Interviewer: A lysine near the end of a helix marks this site on the target, an antibiotic biosynthesis monooxygenase from Acidimicrobiia. The binder is a nanobody, numbered sequentially rather than by an antibody scheme.

The target sequence is MLIVAGSLVAEPGGREPFLNAVQPMVAATLEESGCHEYAFTPDPNDDNRVLLYELWDDQTALDGHFASAHMADWQETRKGLAVTSASIKKYIISSVEDLG

The starting nanobody is QVQLQESGGGLVQPGGSLRLSCAASGFTFSSYYMSWVRQAPGEGREWVSYIDPGGSSAYYADSVKGRFTIARDNVKNTLYLLMDSLKSDDTAVYYCARLETVMGFVVLNEKAAVWGQGTQVTVSS

In silico complex, binder last:
Amino acid sequence: MLIVAGSLVAEPGGREPFLNAVQPMVAATLEESGCHEYAFTPDPNDDNRVLLYELWDDQTALDGHFASAHMADWQETRKGLAVTSASIKKYIISSVEDLG
Amino acid sequence: QVQLQESGGGLVQPGGSLRLSCAASGFTFSSYYMSWVRQAPGEGREWVSYIDPGGSSAYYADSVKGRFTIARDNVKNTLYLLMDSLKSDDTAVYYCARLETVMGFVVLNEKAAVWGQGTQVTVSS
């Protein structure tokens, strides 16, 4: 199990266009068999910040995602979506416990 | 050593035009997003325009859209800014800047960028 998580900070006024532009990518990614979670979410405590959360079966699933047609489309689209900072990490999960 | 040297600034009347150049050395120019940033007296820096490494996609601040054109020559390692229909509000020091990317997103952050020395543009009647 892999988690990819972190945040992106947009220019003032840039968050809503970013979230709108990423929705086709989100929709297509959620149809990938090795993807369990894939979300870009507005941070309610910072109007410019987007929270990112992804849950993947393994590195093979994540590699398939990076090679996908919808990722190629997103890479082109995001050239017009600048950020002032980004902090995104991959977490390799040794165990999972269901809390609810 | 990364070097960015701007030129082409000067005094121009409102409605006039200028072309700024930025000579780049000490890095693989064609691998980086490049930008123009301006700073008017007593103000913070404003991101005017940026261009992707290949030169195929260009982005502009609303204040200059339709009047300014960013371009790059990856053979000559030179960045350009063509400024038309200049206004007094365009008076500033103009900096060439090399930008970083994180996960494919261009980062507009003063501390992450590498800066040139700047060239003065003055629009005055």

How do they meet?

Designer: That lysine, Lys79, forms a salt bridge with Asp52 in the binder's CDR2, while CDR3 pairs with the target's backbone at Val83 and reaches hydrophobic side chains nearby. Every structure and effect here comes from computational prediction, not measurement. Each variant is compared with the reference, the best design so far.

Interviewer: What does Tyr50→Leu/Asp52→Glu do?

Designer: Binder Tyr50 rests against target Ala82, and Asp52 holds that salt bridge. The variant ranks far lower, with no reliable binding pose. Losing the ring or lengthening the acid could each be responsible.

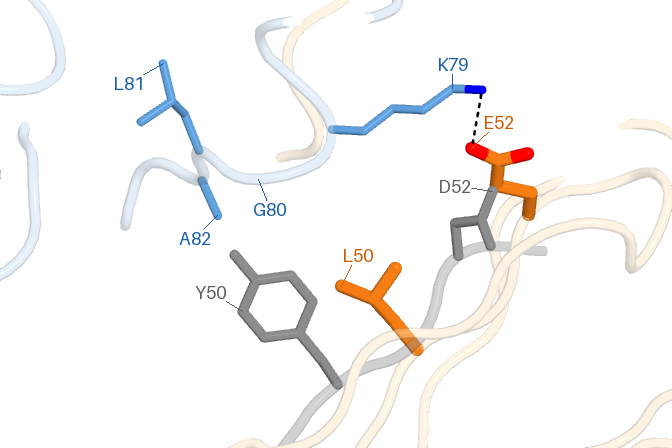
Tyr50→Leu/Asp52→Glu, with old side chains gray, new ones orange, and target residues Lys79 to Ala82 blue. These views use one predicted model apiece and draw its polar contacts as dashes; the text counts only contacts that most of the models share.

Interviewer: And Phe105→Leu, in CDR3?

Designer: Phe105 sits among target Leu8, Phe18, Trp74, Arg78 and Val83. The mutation is predicted to be neutral and is not carried forward. Leucine loses Trp74 but picks up target Leu81, suggesting that a sizeable aliphatic group can replace the ring.

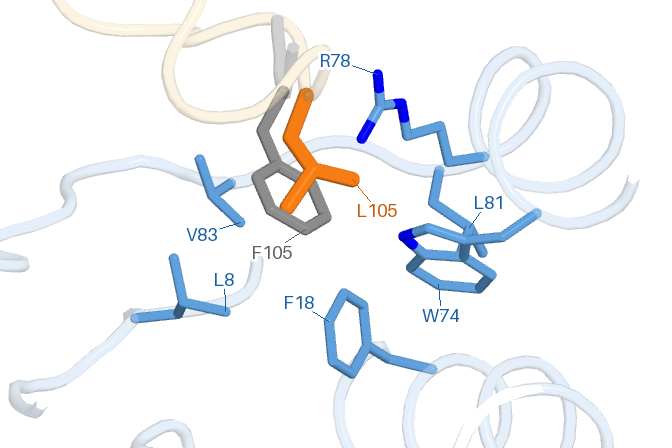
Phe105→Leu among target Leu8, Phe18, Trp74 and Leu81.

Interviewer: How about Tyr33→Asp, in CDR1?

Designer: Tyr33 only grazes target Lys79. This variant comes out behind in the prediction, and its placement is uncertain. An acid near a lysine looks attractive, but apparently does not make up for the tyrosine.

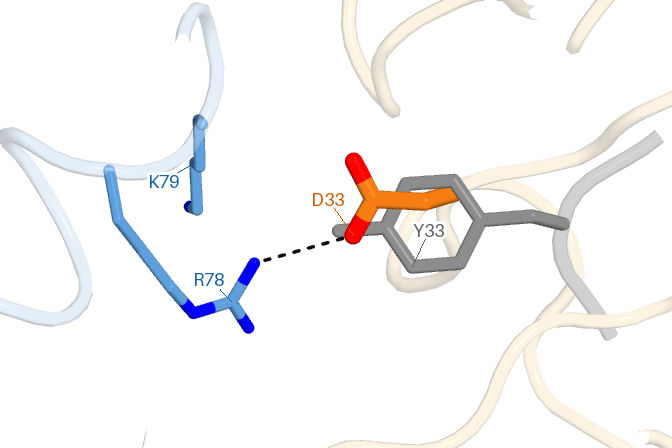
Tyr33→Asp beside target Arg78 and Lys79.

Interviewer: Then Tyr33→Leu?

Designer: This replaces the same light contact with target Lys79, and the variant is predicted to bind far more weakly. No dependable pose emerges. So slight a contact does not explain the loss; the ring may support the binder's own loops.

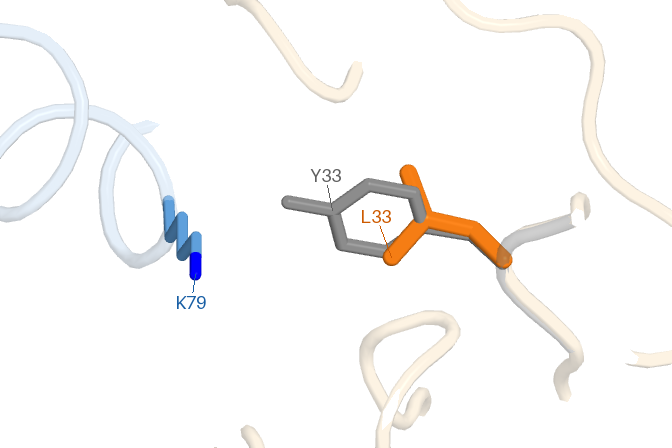
Tyr33→Leu laid onto the reference pose near target Lys79.

Interviewer: What happens with Tyr50→Gly?

Designer: It removes the side chain lying against target Ala82, which is predicted to be highly damaging. The complex is no longer well defined. Glycine probably leaves a gap and may loosen the backbone.

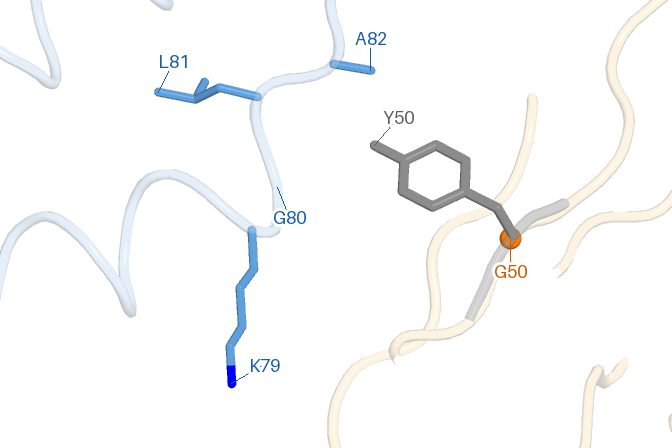
Tyr50→Gly overlaid on the reference pose, with target Lys79 to Ala82.

Interviewer: And Phe105→Val?

Designer: Phe105 occupies the hydrophobic patch around target Leu8, Phe18 and Trp74. Valine ranks lower, without a trustworthy pose. Since leucine is tolerated, valine is probably too short to fill the space.

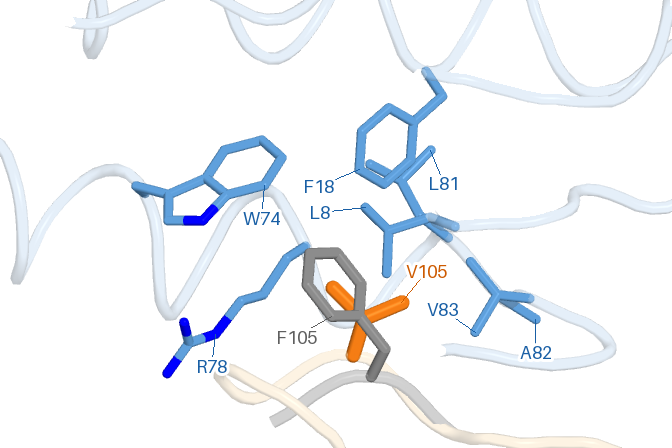
Phe105→Val facing target Leu8, Phe18, Trp74 and Val83.

Interviewer: What of Tyr50→Arg/Phe105→Glu?

Designer: The first ring contacts target Ala82, and the second that same patch. Together the mutations are predicted to be strongly deleterious, leaving the binding geometry unresolved. Burying charge against nonpolar groups is a likely cost, though the two effects cannot be separated.

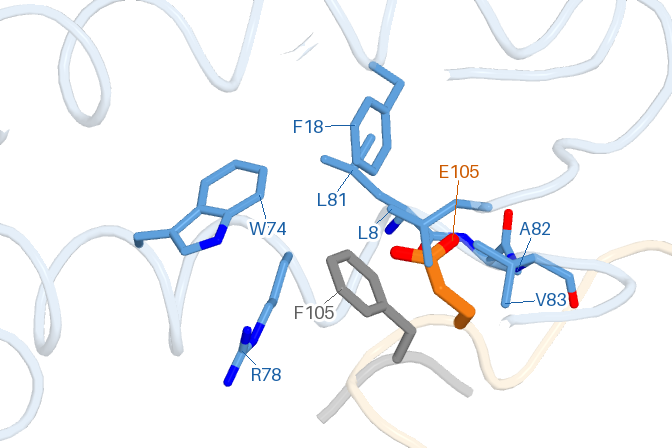
Phe105→Glu laid onto the reference pose among target Leu8, Phe18, Trp74 and Arg78.

Interviewer: And Tyr50→Glu alone?

Designer: Again the tyrosine against target Ala82 goes. The variant ranks far lower and cannot be placed with confidence. Target Lys79 is nearby, but the position seems to need the tyrosine's shape more than an opposite charge.

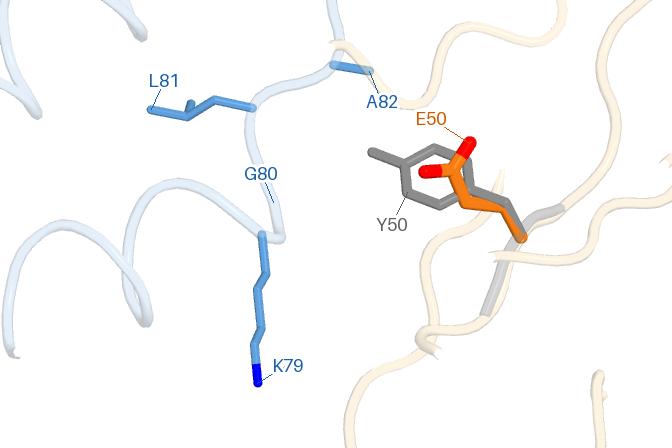
Tyr50→Glu superimposed on the reference pose beside target Lys79 to Ala82.

Interviewer: How does Ser57→Asn fare?

Designer: Ser57, in CDR2, brushes target Glu76 and Lys79. The variant is predicted to bind more weakly, and its pose is doubtful. These marginal contacts offer no clear explanation.

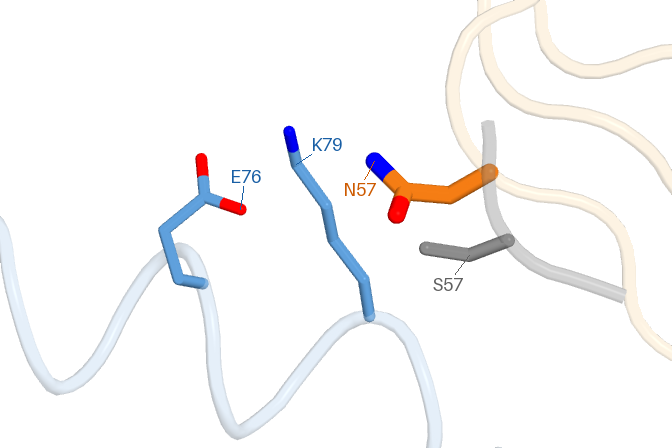
Ser57→Asn near target Glu76 and Lys79.

Interviewer: What about Leu99→Pro?

Designer: Leu99, early in CDR3, has no consistent contact with the target. The variant ranks higher and becomes the reference. Proline makes no steady contact either, but binder framework residue Trp47 now touches and hydrogen-bonds to target Glu11, and binder Tyr50 bonds to the backbone of target Lys79. Meanwhile binder Tyr59 loses its hydrogen bond to target Gly80, and binder Val106 its contact with target Ala82. Proline restricts the backbone, so it may shape CDR3 in a way that reseats the nanobody.

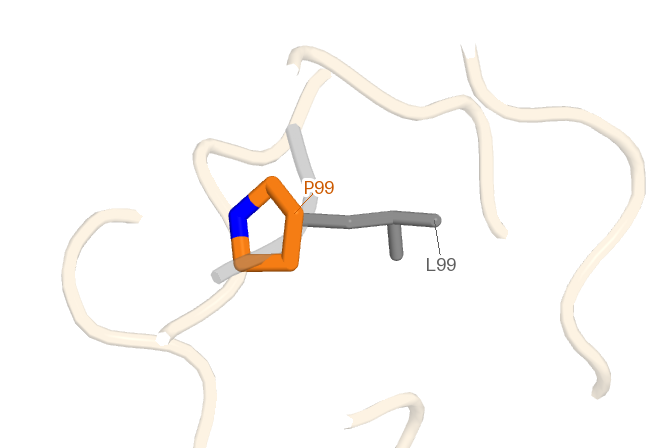
Leu99→Pro, with no target residue close enough to draw.

Interviewer: With Pro99 in place, what does Gly104→Arg do?

Designer: Binder Gly104 lightly touches target Arg78. The variant comes out far behind in the prediction, with no settled pose. Crowding, repulsion between the arginines, or loss of a backbone shape suited to glycine could explain it.

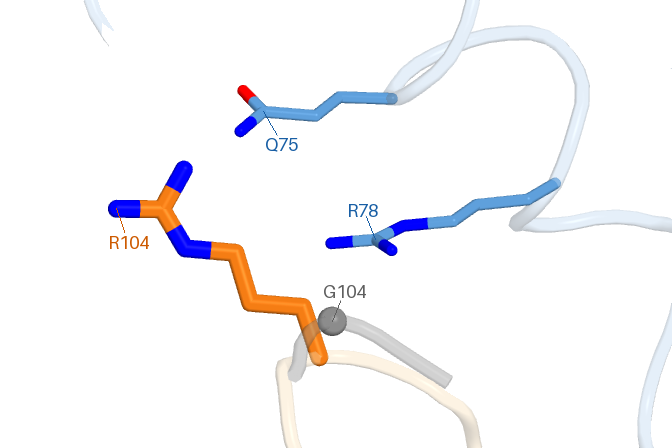
Gly104→Arg beside target Gln75 and Arg78.

Interviewer: And Asp52→Gly?

Designer: Asp52 supplies the salt bridge to target Lys79. Its removal is predicted to be severely damaging, and no credible complex results. As this mutation stands alone, it suggests that the charge pair is an anchor.

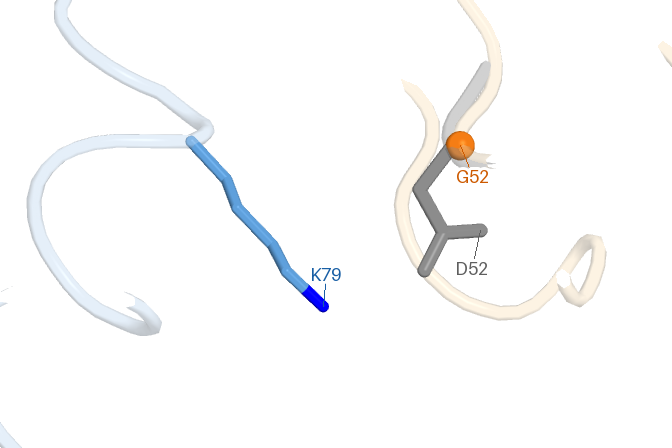
Asp52→Gly laid onto the reference pose at target Lys79.

Interviewer: What about Asn109→Ser?

Designer: Asn109, in CDR3, hydrogen-bonds to the backbone of target Thr84. The variant ranks about level, so the reference keeps asparagine. Serine only just reaches Thr84, implying that this bond contributes little.

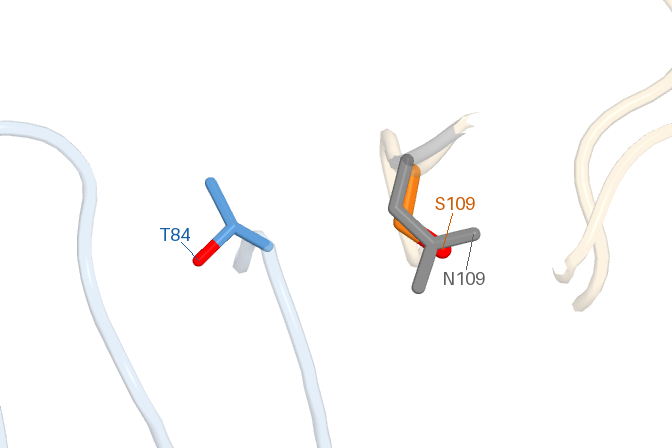
Asn109→Ser next to target Thr84.

Interviewer: And Met103→Phe/Glu110→Asp, both in CDR3?

Designer: Met103 lies against target Phe66 and Ile88, and its backbone hydrogen-bonds to target Arg78. Glu110 has no persistent target contact. The pair is predicted to be beneficial, and both enter the reference. Phe103 keeps the Ile88 and Arg78 interactions and trades Phe66 for target Leu52, while Asp110 still has no steady partner. The ring may fit this hydrophobic pocket better, but neither mutation can be credited alone.

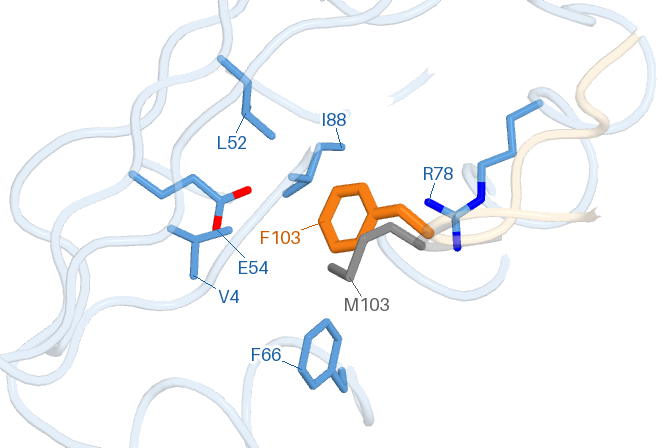
Met103→Phe among target Leu52, Phe66, Arg78 and Ile88.

Interviewer: How does Tyr33→Arg/Phe103→Ile compare?

Designer: Tyr33 skims target Lys79, while Phe103 contacts target Leu52 and Ile88 and bonds through its backbone to Arg78. Binding is predicted to be far weaker, and the pose is unreliable. Arginine may repel the lysine and isoleucine may underfill the pocket, though losing Tyr33 is already costly by itself.

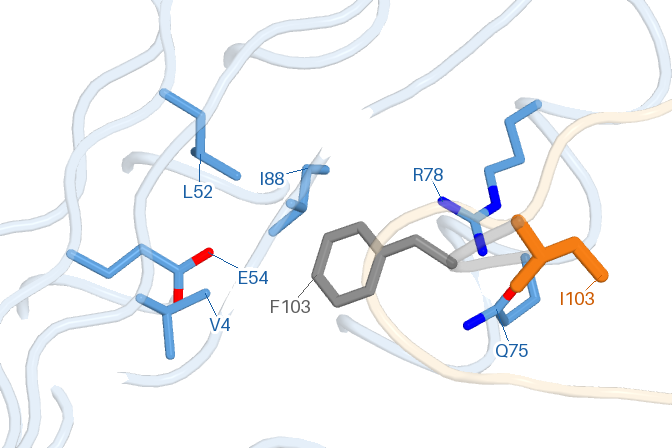
Phe103→Ile with target Val4, Leu52, Glu54 and Ile88.

Interviewer: What about Asp52→Gln/Ser57→Tyr?

Designer: Asp52 pairs with target Lys79, and Ser57 has no stable target contact in this reference. The variant ranks far lower, with no clear docking arrangement. Neutral glutamine cannot keep the salt bridge, a plausible cause, although the bulky tyrosine may contribute.

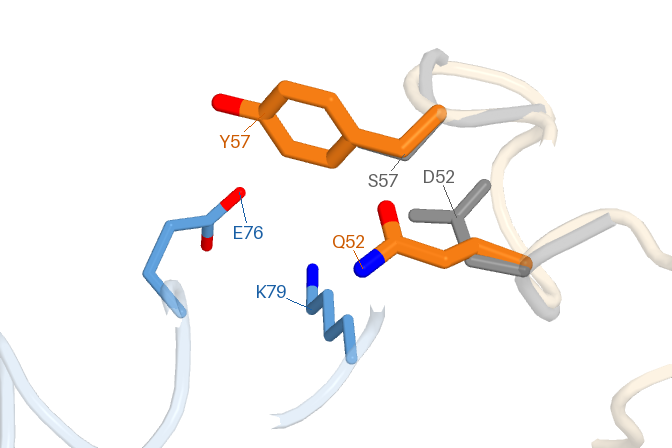
Asp52→Gln/Ser57→Tyr overlaid on the reference pose near target Glu76 and Lys79.

Interviewer: And Phe103→Tyr?

Designer: Phe103 sits against target Leu52 and Ile88, with its backbone bonded to Arg78. This variant is predicted to bind far more tightly and becomes the reference. Tyr103 keeps those interactions, adds contacts with target Val4, Glu54 and Phe66, and hydrogen-bonds to Glu54. Elsewhere, binder Asp52 nestles against target Lys79 and binder Val107 against target Ser85, while binder Phe105 loses target Val83. Only a hydroxyl is added, so the likely gain is a partner for the acid in an otherwise hydrophobic pocket.

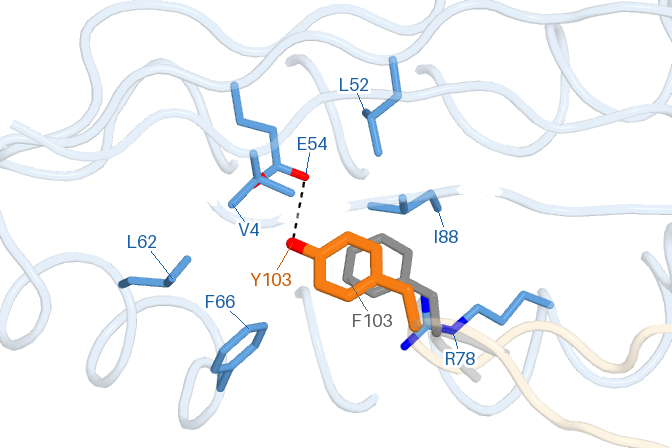
Phe103→Tyr among target Val4, Leu52, Glu54, Phe66 and Ile88.

Interviewer: What does Tyr50→Thr/Gly104→Phe do?

Designer: Tyr50 touches target Ala82 and bonds to the backbone of target Lys79, and the Gly104 backbone now bonds to target Arg78. The pair comes out far behind in the prediction, without a convincing pose. Threonine probably cannot reach as tyrosine does, and phenylalanine may crowd the loop; either could suffice.

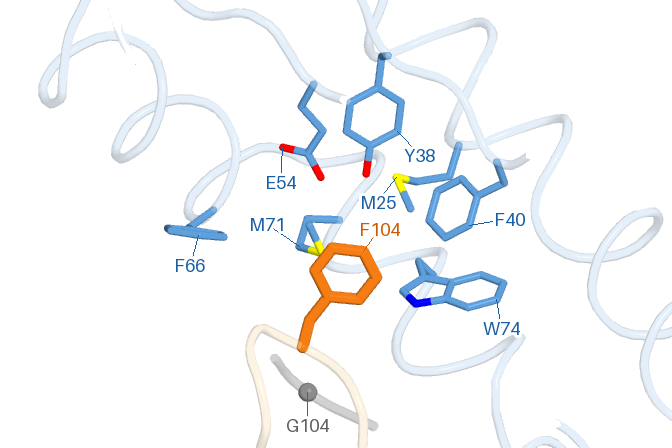
Gly104→Phe with target Phe40, Glu54, Phe66 and Trp74.

Interviewer: Which design ranks highest overall?

Designer: The one carrying Leu99→Pro/Met103→Tyr/Glu110→Asp. It ranks far higher than the start, and its interface is predicted with confidence.

Its sequence is QVQLQESGGGLVQPGGSLRLSCAASGFTFSSYYMSWVRQAPGEGREWVSYIDPGGSSAYYADSVKGRFTIARDNVKNTLYLLMDSLKSDDTAVYYCARPETVYGFVVLNDKAAVWGQGTQVTVSS

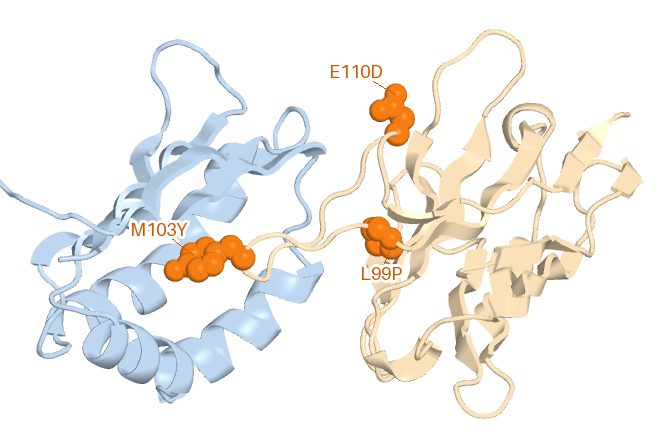
The whole final complex, with the target pale blue, the binder pale orange, and side chains that differ from the start as orange spheres.

Interviewer: So what does this target want from a binder?

Designer: The predictions favor tyrosine at binder position 103, with its ring among hydrophobic residues and its hydroxyl available to target Glu54. They favor a large hydrophobic side chain at 105, either phenylalanine or leucine, and glycine between them at 104. Further along CDR3, Val106 and Leu108 pair with the backbone of target Val83, though no variant tests them. Proline at 99 appears to help indirectly, position 109 accepts serine, and the separate effect of Asp110 is unknown.

Around target Lys79, they favor keeping binder Asp52 for the salt bridge, along with Tyr50, Tyr33 and the small Ser57. They disfavor removing that acid, exchanging those tyrosines for small, aliphatic or charged residues, adding bulk at 104, and shrinking 105 to valine.